Biochemist: The target is the acyl-CoA thioester hydrolase YbgC from Shigella flexneri.

Target sequence: MNTTLFRWPVRVYYEDTDAGGVVYHASYVAFYERARTEMLRHHHFSQQALMAERVAFVVRKMTVEYYAPARLDDMLEIQTEITSMRGTSLVFTQRIVNAENTLLNEAEVLVVCVDPLKMKPRALPKSIVAEFKQ

Starting nanobody sequence: EVQLVESGGGLVQPGGSLTLSCAASGSTISTYNMAWYRQAPGKKRELVAEIYPQGFTRYMDSVKGRFTISRDNAKNSVYLQMNSLRAEDTAVYYCAALPLVIRDPSDDHWGQGTLVTVSS

Structure prediction before any mutation:
């Protein structure tokens, strides 16, 4: 048991949908970003504090699978885990389910740790590695 | 760890109302997703309603508008107000405390259940 699953709620608003009230494909990317941010915050790594330590995360690659639509006013659960860590990068595996626990969407997200002043890759902070390693 | 005890189940006629209560002990529920699940004979346990620490709620479609989940962190308790009850709502109702972070399936905490029977 080496993975930790984090759950985060997202309400679908009008701004997230196209005509007919179905979530626009790009809106899922934003939902996933919110969930990753809140996972880090829950583990005491706020983005503002990380920036002060010259740590930022940028998405390098994202693969998204769309199985079924989410709709206006749905309350979704975004499920997030870190499935791989390397010297300067993390891979997040994320899923979106509805209240009936139907899988709507899933993604793999490769994130690179950078120095925000130089915008160059840097090593993952030891504190982050320790927190998510086990 | 967290222990959960449900109460408030019983026999009620269609169209009636019940309030289920779930009292927690051992730890505060303030950081947990709290939920009500139900299981009718021969069926899978299913989510009825969930309330997040932030106050967001989720409901299964068949209970939207009829059921309301609420929490009182000061009393370490969760409630399910069930209105306009139907025969299909007959089930054993379970209170659950679901941590935001799951390392092991056993991290979820479940009560023993309370029976709700909707019958004329």
């Amino acid at each position: 048991m080496n993975t930790t699953l984090f759950r985060w709620p997202v309400r679908v608003y009008y701004e997230d949908t196209d005509a007919g009230g179905v979530v626009y494909h790009a809106s899922y990317v934003a939902f996933y970003e919110r969930a990753r941010t809140e996972m880090l915050r829950h583990h005491h790594f706020s983005q503002q504090a990380l920036m002060a330590e010259r740590v930022a995360f940028v998405v390098r690659k994202m693969t998204v699978e769309y199985y079924a639509p989410a709709r206006l006013d749905d309350m979704l659960e975004i499920q997030t885990e870190i499935t791989s860590m390397r010297g300067t990068s993390l891979v997040f595996t994320q899923r979106i389910v509805n209240a009936e626990n139907t899988l709507l969407n899933e993604a793999e997200v490769l994130v690179v740790c950078v120095d925000p002043l130089k915008m160059k890759p840097r090593a993952l902070p030891k504190s982050i590695v320790a927190e998510f390693k086990q | 760890e967290v222990q959960l005890v449900e109460s408030g189940g019983g026999l009620v006629q269609p169209g009636g109302s019940l309030t289920l209560s779930c009292a927690a002990s051992g730890s505060t529920i303030s950081t947990y997703n709290m939920a009500w699940y139900r299981q009718a004979p021969g069926k899978k346990r299913e989510l009825v309603a969930e309330i997040y620490p932030q106050g967001f709620t989720r409901y299964m479609d068949s209970v939207k508008g009829r059921f309301t989940i609420s929490r009182d962190n000061a009393k370490n308790s969760v409630y399910l107000q069930m209105n306009s009850l139907r025969a299909e709502d007959t089930a054993v109702y379970y209170c659950a405390a679901l941590p935001l972070v799951i390392r092991d399936p056993s991290d979820d905490h479940w009560g023993q259940g309370t029976l709700v029977t909707v019958s004329s």

Structural biologist: All structures, and the effect of every change, are inferred from computed predictions rather than measured.

Biochemist: Numbering sequentially along each chain, the first trial changes the nanobody's glutamine 54 to isoleucine and threonine 57 to alanine in CDR2, and valine 101 to isoleucine in CDR3. What happens?

Structural biologist: The starting nanobody has no reliable placement on the target, so its contacts are unknown. The variant is predicted to bind more weakly and is also unplaced. The start remains the working design.

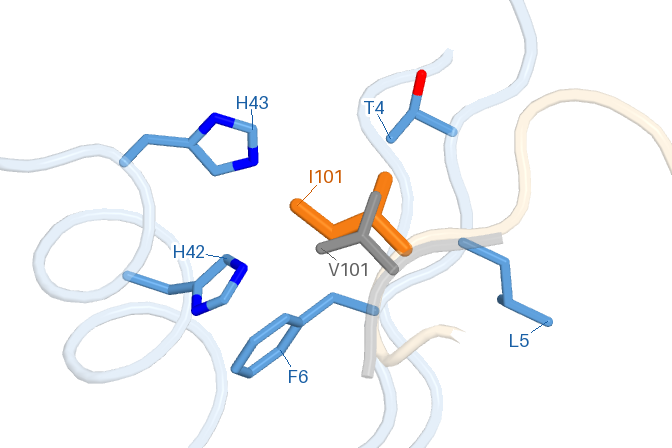
Valine 101 to isoleucine near target Thr4, Phe6 and His42, with the old side chain gray, the new one orange and target residues blue. Throughout, dashed lines are the polar contacts of just the one model drawn; the text goes by what most predictions agree on, which may be fewer bonds.

Biochemist: What about phenylalanine 56 to leucine, leucine 100 to asparagine and valine 101 to isoleucine?

Structural biologist: These CDR2 and CDR3 residues have no known partners. The combination is computed to be unfavorable and is dropped, with no trustworthy geometry to explain why.

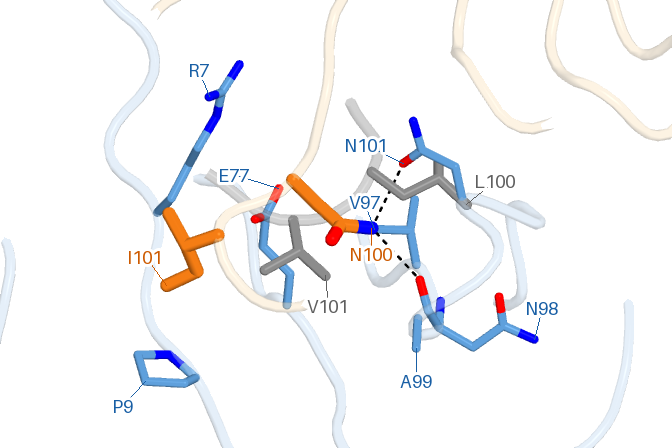
Valine 101 to isoleucine and leucine 100 to asparagine near target Arg7, Pro9 and Glu77, with the old binder overlaid on the new pose.

Biochemist: And threonine 57 to isoleucine, arginine 58 to lysine and aspartate 108 to glutamine?

Structural biologist: This alters neighbors in CDR2 and removes a negative charge from CDR3. Predicted binding is weaker, and the contacts remain unresolved.

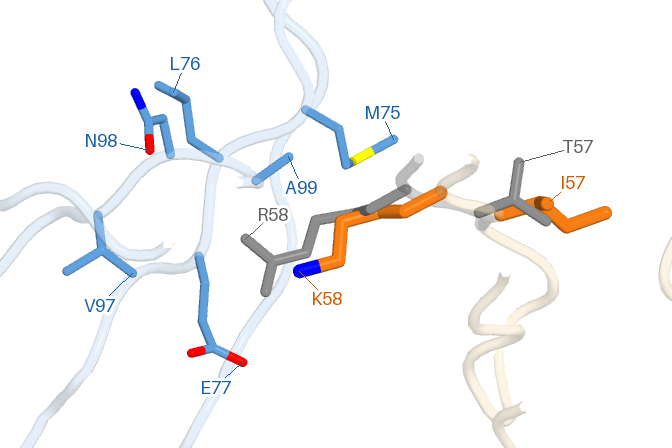
Arginine 58 to lysine and threonine 57 to isoleucine near target Met75, Glu77 and Asn98.

Biochemist: How do tyrosine 52 to isoleucine, proline 99 to glutamine and leucine 100 to tryptophan fare?

Structural biologist: CDR2 gives up an aromatic ring, while CDR3 gains one and loses a rigid proline. The result is a poorer predicted binder, again without a dependable pose.

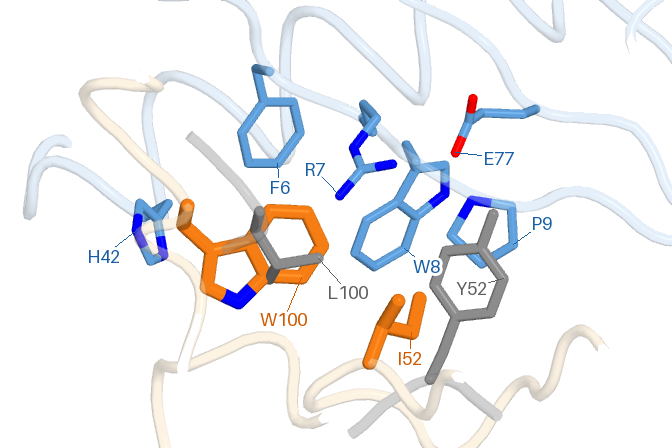
Leucine 100 to tryptophan and tyrosine 52 to isoleucine near target Phe6, Arg7 and Pro9.

Biochemist: Suppose we change isoleucine 102 to tyrosine, aspartate 104 to valine and aspartate 108 to threonine?

Structural biologist: That makes CDR3 less acidic. The modelled interface deteriorates, for reasons the uncertain placement cannot reveal.

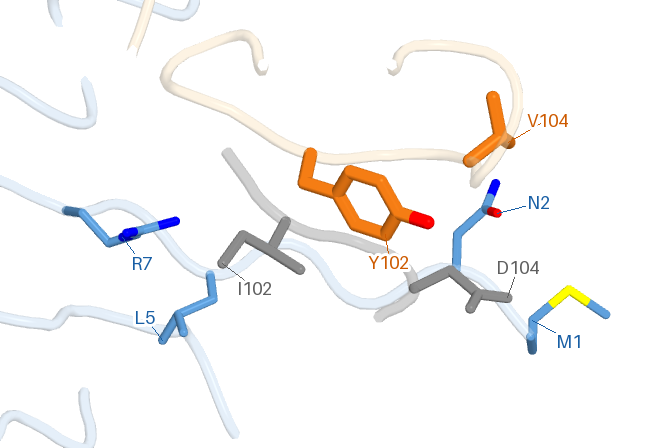
Isoleucine 102 to tyrosine and aspartate 104 to valine near target Asn2, Leu5 and Arg7.

Biochemist: What does leucine 100 to asparagine do alone?

Structural biologist: It swaps a hydrophobic CDR3 side chain for a polar amide. This is computed to be unfavorable, and the binding site stays in doubt.

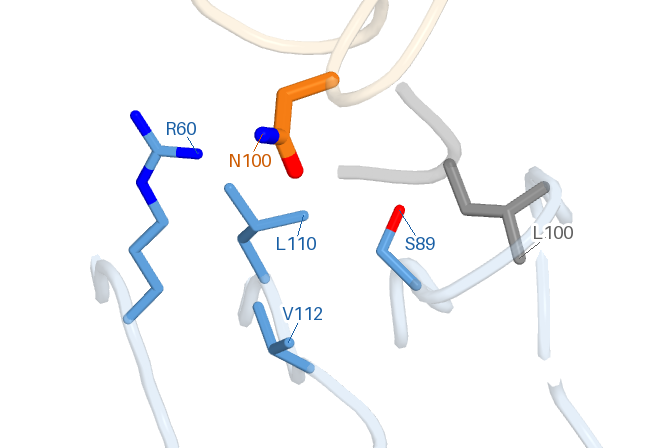
Leucine 100 to asparagine near target Arg60, Leu110 and Val112, with the old binder overlaid on the new pose.

Biochemist: And aspartate 104 to tryptophan?

Structural biologist: A small acid in CDR3 becomes a large aromatic residue. The variant is predicted to bind more weakly, with no credible contacts to interpret.

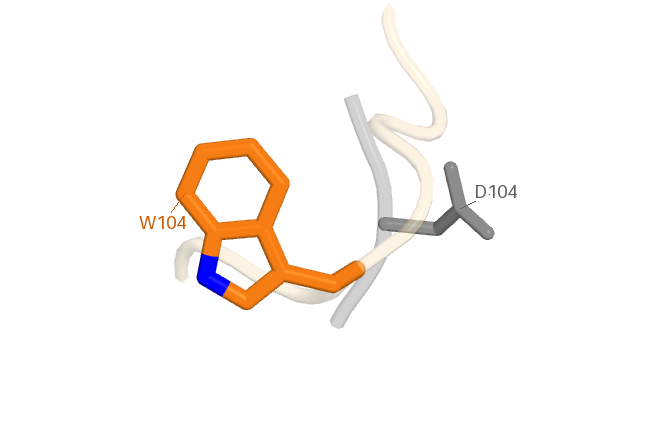
Aspartate 104 to tryptophan, with the old binder overlaid on the new pose and no target residue near enough to draw.

Biochemist: What about arginine 58 to isoleucine?

Structural biologist: A positive charge in CDR2 gives way to a branched hydrocarbon. Predicted binding is weaker and the pose is unsettled, so the start is still the working design.

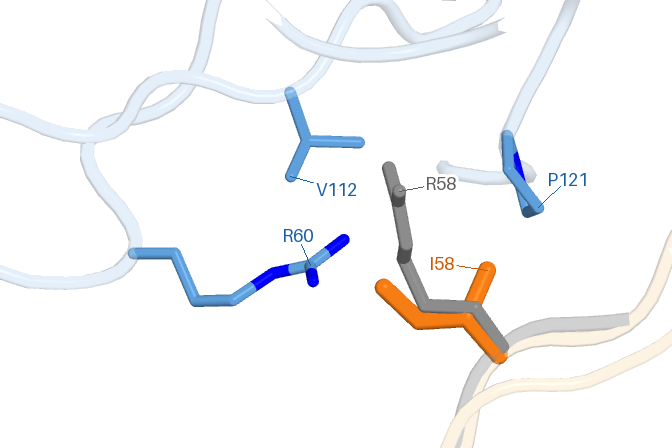
Arginine 58 to isoleucine near target Arg60, Val112 and Pro121, with the old binder overlaid on the new pose.

Biochemist: How about asparagine 33 to serine, phenylalanine 56 to leucine and leucine 100 to asparagine?

Structural biologist: These span all three CDRs, at positions without known partners. The variant is predicted to bind more tightly and becomes the working design, now with a credible pose. Its Asn100 forms a backbone-to-backbone hydrogen bond with Arg7, in a target strand. Its Leu56 rests against target Pro9 and Met75, and its Ser33 just grazes Arg7.

The changes at 56 and 100 both appear in earlier losing variants, so the smaller serine may be what lets the loops settle. No trial isolates it, though.

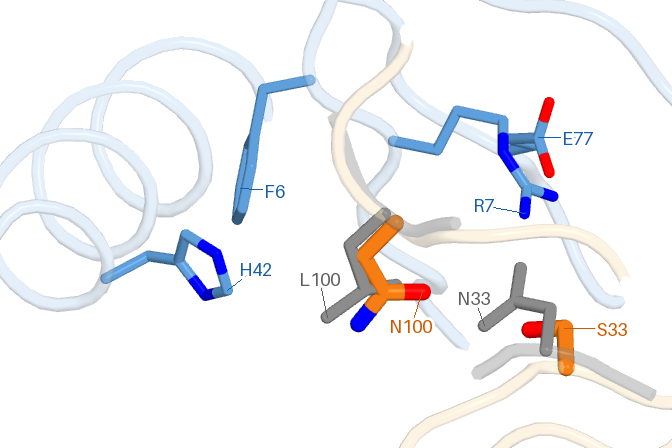
Leucine 100 to asparagine and asparagine 33 to serine near target Phe6, Arg7, His42 and Glu77.

Biochemist: On this background, what comes of glutamine 54 to isoleucine, threonine 57 to alanine and valine 101 to isoleucine?

Structural biologist: The binder's Gln54 lies against target Trp8, its Thr57 brushes Arg11 and Met75, and its Val101 nestles among Thr4, Phe6 and His42. Predicted binding is far weaker, so the set is dropped. The pose becomes unreliable again. Perhaps isoleucine crowds the space valine fills, but either CDR2 change could be responsible.

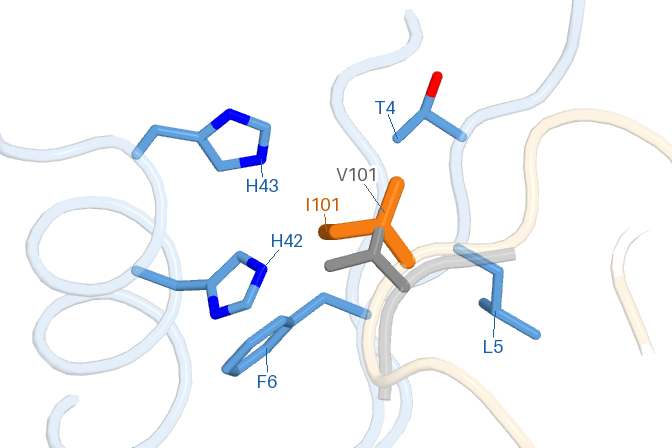
Valine 101 to isoleucine near target Thr4, Phe6, His42 and His43.

Biochemist: And asparagine 100 to glutamine?

Structural biologist: The binder's Asn100 holds target Arg7 through the backbone only. With glutamine the modelled interface improves, and the change is kept. Gln100 preserves that bond, leans on target Phe6 and hydrogen-bonds to His42, while the binder's Gln54 gains contact with target Pro9. The benefit probably comes from a side chain engaging a patch that asparagine leaves unused.

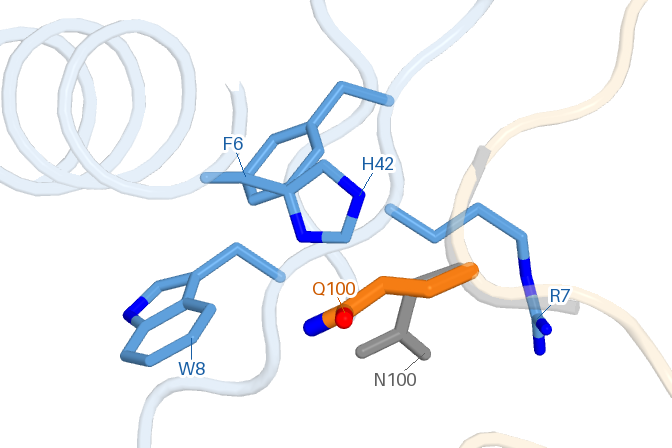
Asparagine 100 to glutamine near target Phe6, Arg7 and His42.

Biochemist: What follows from glutamine 54 to isoleucine, leucine 56 to isoleucine and glutamine 100 to leucine?

Structural biologist: Beforehand, the binder's Gln54 touches target Trp8 and Pro9, its Leu56 covers Pro9 and Met75, and its Gln100 engages Phe6, Arg7 and His42. Predicted binding is about the same, so the working design stands. The new Ile54 keeps only Trp8, Ile56 keeps both partners, and Leu100 retains just the backbone bond. The lost contacts may be dispensable, or the changes may offset each other.

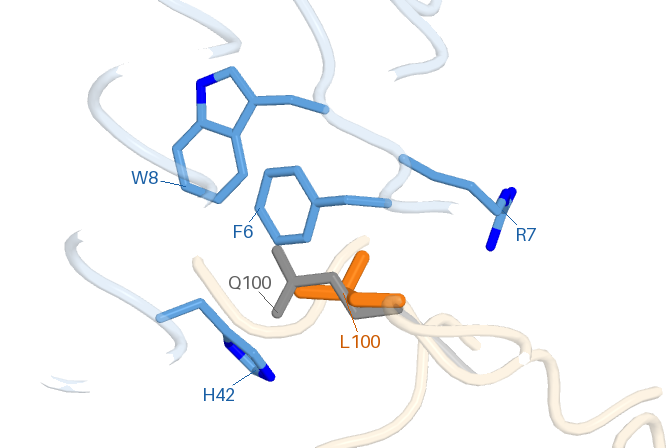
Glutamine 100 to leucine near target Phe6, Arg7, Trp8 and His42.

Biochemist: And leucine 56 to phenylalanine, threonine 57 to isoleucine and glutamine 100 to leucine?

Structural biologist: The binder's Leu56 and Gln100 start with those same partners, and its Thr57 skims target Arg11 and Met75. This variant is a better predicted binder and becomes the working design. Its Phe56 sits on target Pro9 and Met75, its Ile57 still only skims the same residues, and its Leu100 keeps the Arg7 backbone bond while resting on His42. Elsewhere, the binder's Gln54 loses Pro9, and its Arg58 loses a hydrogen bond to the backbone of target Asn98.

An aromatic ring may cover the nonpolar proline and methionine more fully, but the contacts don't single out any one change.

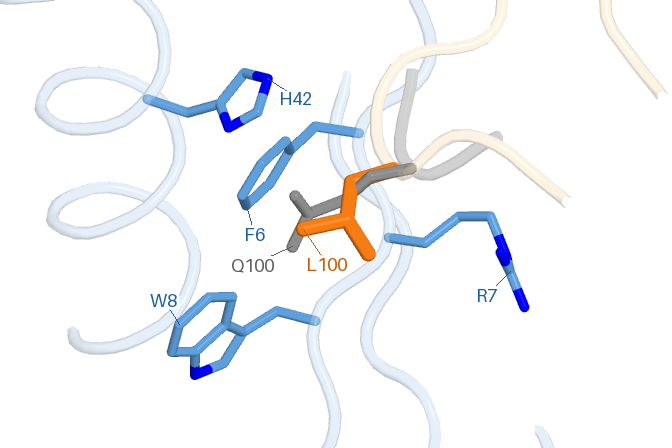
Glutamine 100 to leucine beside target Phe6, Arg7, Trp8 and His42.

Biochemist: What about serine 33 to tryptophan, isoleucine 102 to valine and arginine 103 to glutamine?

Structural biologist: The binder's Ser33 lightly touches target Arg7. Its Ile102 lies against Arg7 and pairs backbones with Leu5, and its Arg103 rests on Thr4. The set is computed to be strongly unfavorable and is discarded. No dependable pose survives. Bulky tryptophan may collide with target Arg7, which would fit a preference for a small residue at 33, although the CDR3 changes could also contribute.

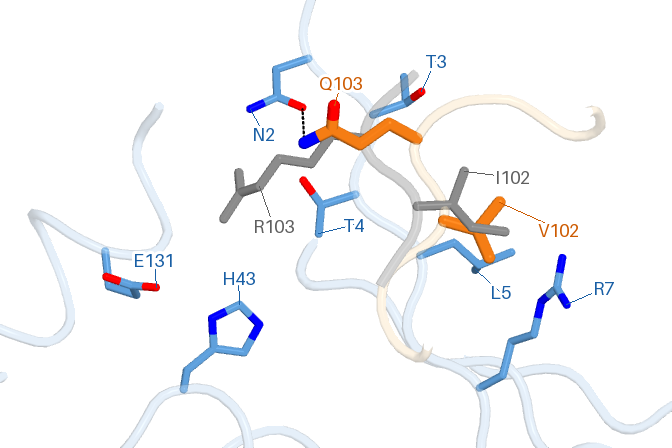
Isoleucine 102 to valine and arginine 103 to glutamine near target Thr4, Leu5 and Arg7.

Biochemist: And leucine 100 to threonine, isoleucine 102 to threonine and arginine 103 to histidine?

Structural biologist: The old side chains contact target His42, Arg7 and Thr4, respectively. The modelled interface deteriorates, and the changes are not kept. The backbone pairing persists, the binder's Thr100 touches target Phe6 and His42, its His103 adds a hydrogen bond to Thr4, and its Arg58 regains Asn98.

However, its Thr102 no longer lies against target Arg7, its Pro99 loses a backbone hydrogen bond to that arginine, and its Val101 loses Phe6 and His42. The added polar bonds apparently don't repay the loosening around them.

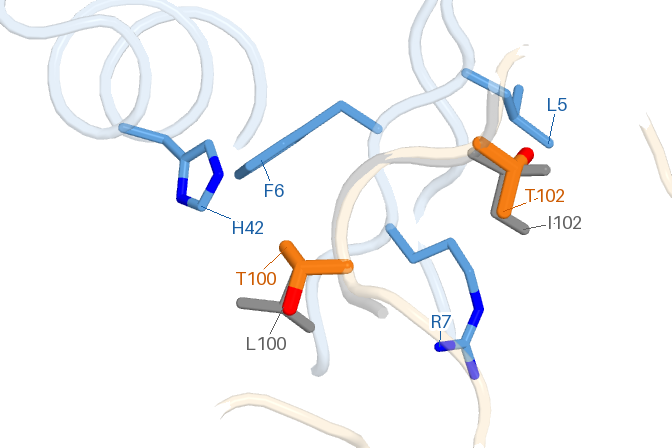
Leucine 100 to threonine and isoleucine 102 to threonine near target Leu5, Phe6, Arg7 and His42.

Biochemist: Which design comes out best overall?

Structural biologist: The one from the thirteenth trial: EVQLVESGGGLVQPGGSLTLSCAASGSTISTYSMAWYRQAPGKKRELVAEIYPQGFIRYMDSVKGRFTISRDNAKNSVYLQMNSLRAEDTAVYYCAALPLVIRDPSDDHWGQGTLVTVSS

It is predicted to bind far more tightly than the start, with moderate confidence in its interface. Positions 56 and 100 are back to their original residues, so the only net changes are asparagine 33 to serine and threonine 57 to isoleucine. Neither residue makes much contact, which suggests an indirect effect, perhaps on loop shape.

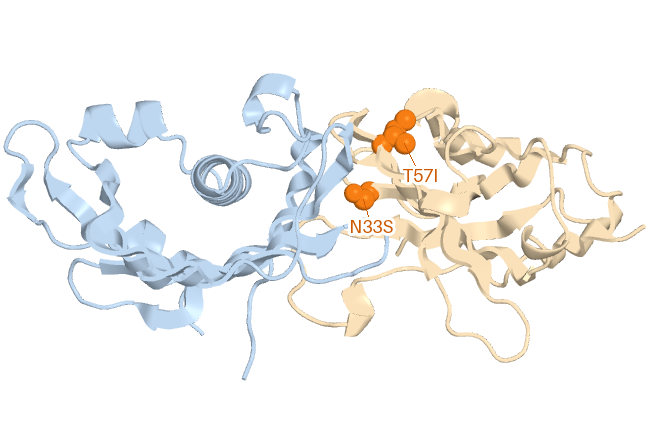
The final complex, with the target pale blue, the binder pale orange and side chains that differ from the start as orange spheres.

Biochemist: So what does this target want from a binder?

Structural biologist: The predictions favor a CDR3 that runs along the target's N-terminal strand, pairing the backbones of binder residues 100 and 102 with target Arg7 and Leu5. Hydrophobic side chains accompany that pairing: Val101 against target Thr4, Phe6, His42 and His43, and Leu98 and Ile102 against target Arg7. Binder position 100 accepts leucine or glutamine beside His42.

In CDR2, they favor a hydrophobic residue at 56, phenylalanine in the best design, over target Pro9 and Met75, with the binder's Gln54 against Trp8. The binder's Glu50 forms a salt bridge with target Arg7, while its Arg58 and Tyr52 meet target Glu77 through a salt bridge and a hydrogen bond. Glu50 and Arg58 each also sit near a like charge, and no trial probes this network in the settled pose. Framework Leu47 and Asp61 reach target Ala99 and Glu100.

The predictions also favor keeping binder position 33 small, and they caution against extra bulk at 101 or a smaller or polar residue at 102. Those lessons come from combined changes, so they remain tentative.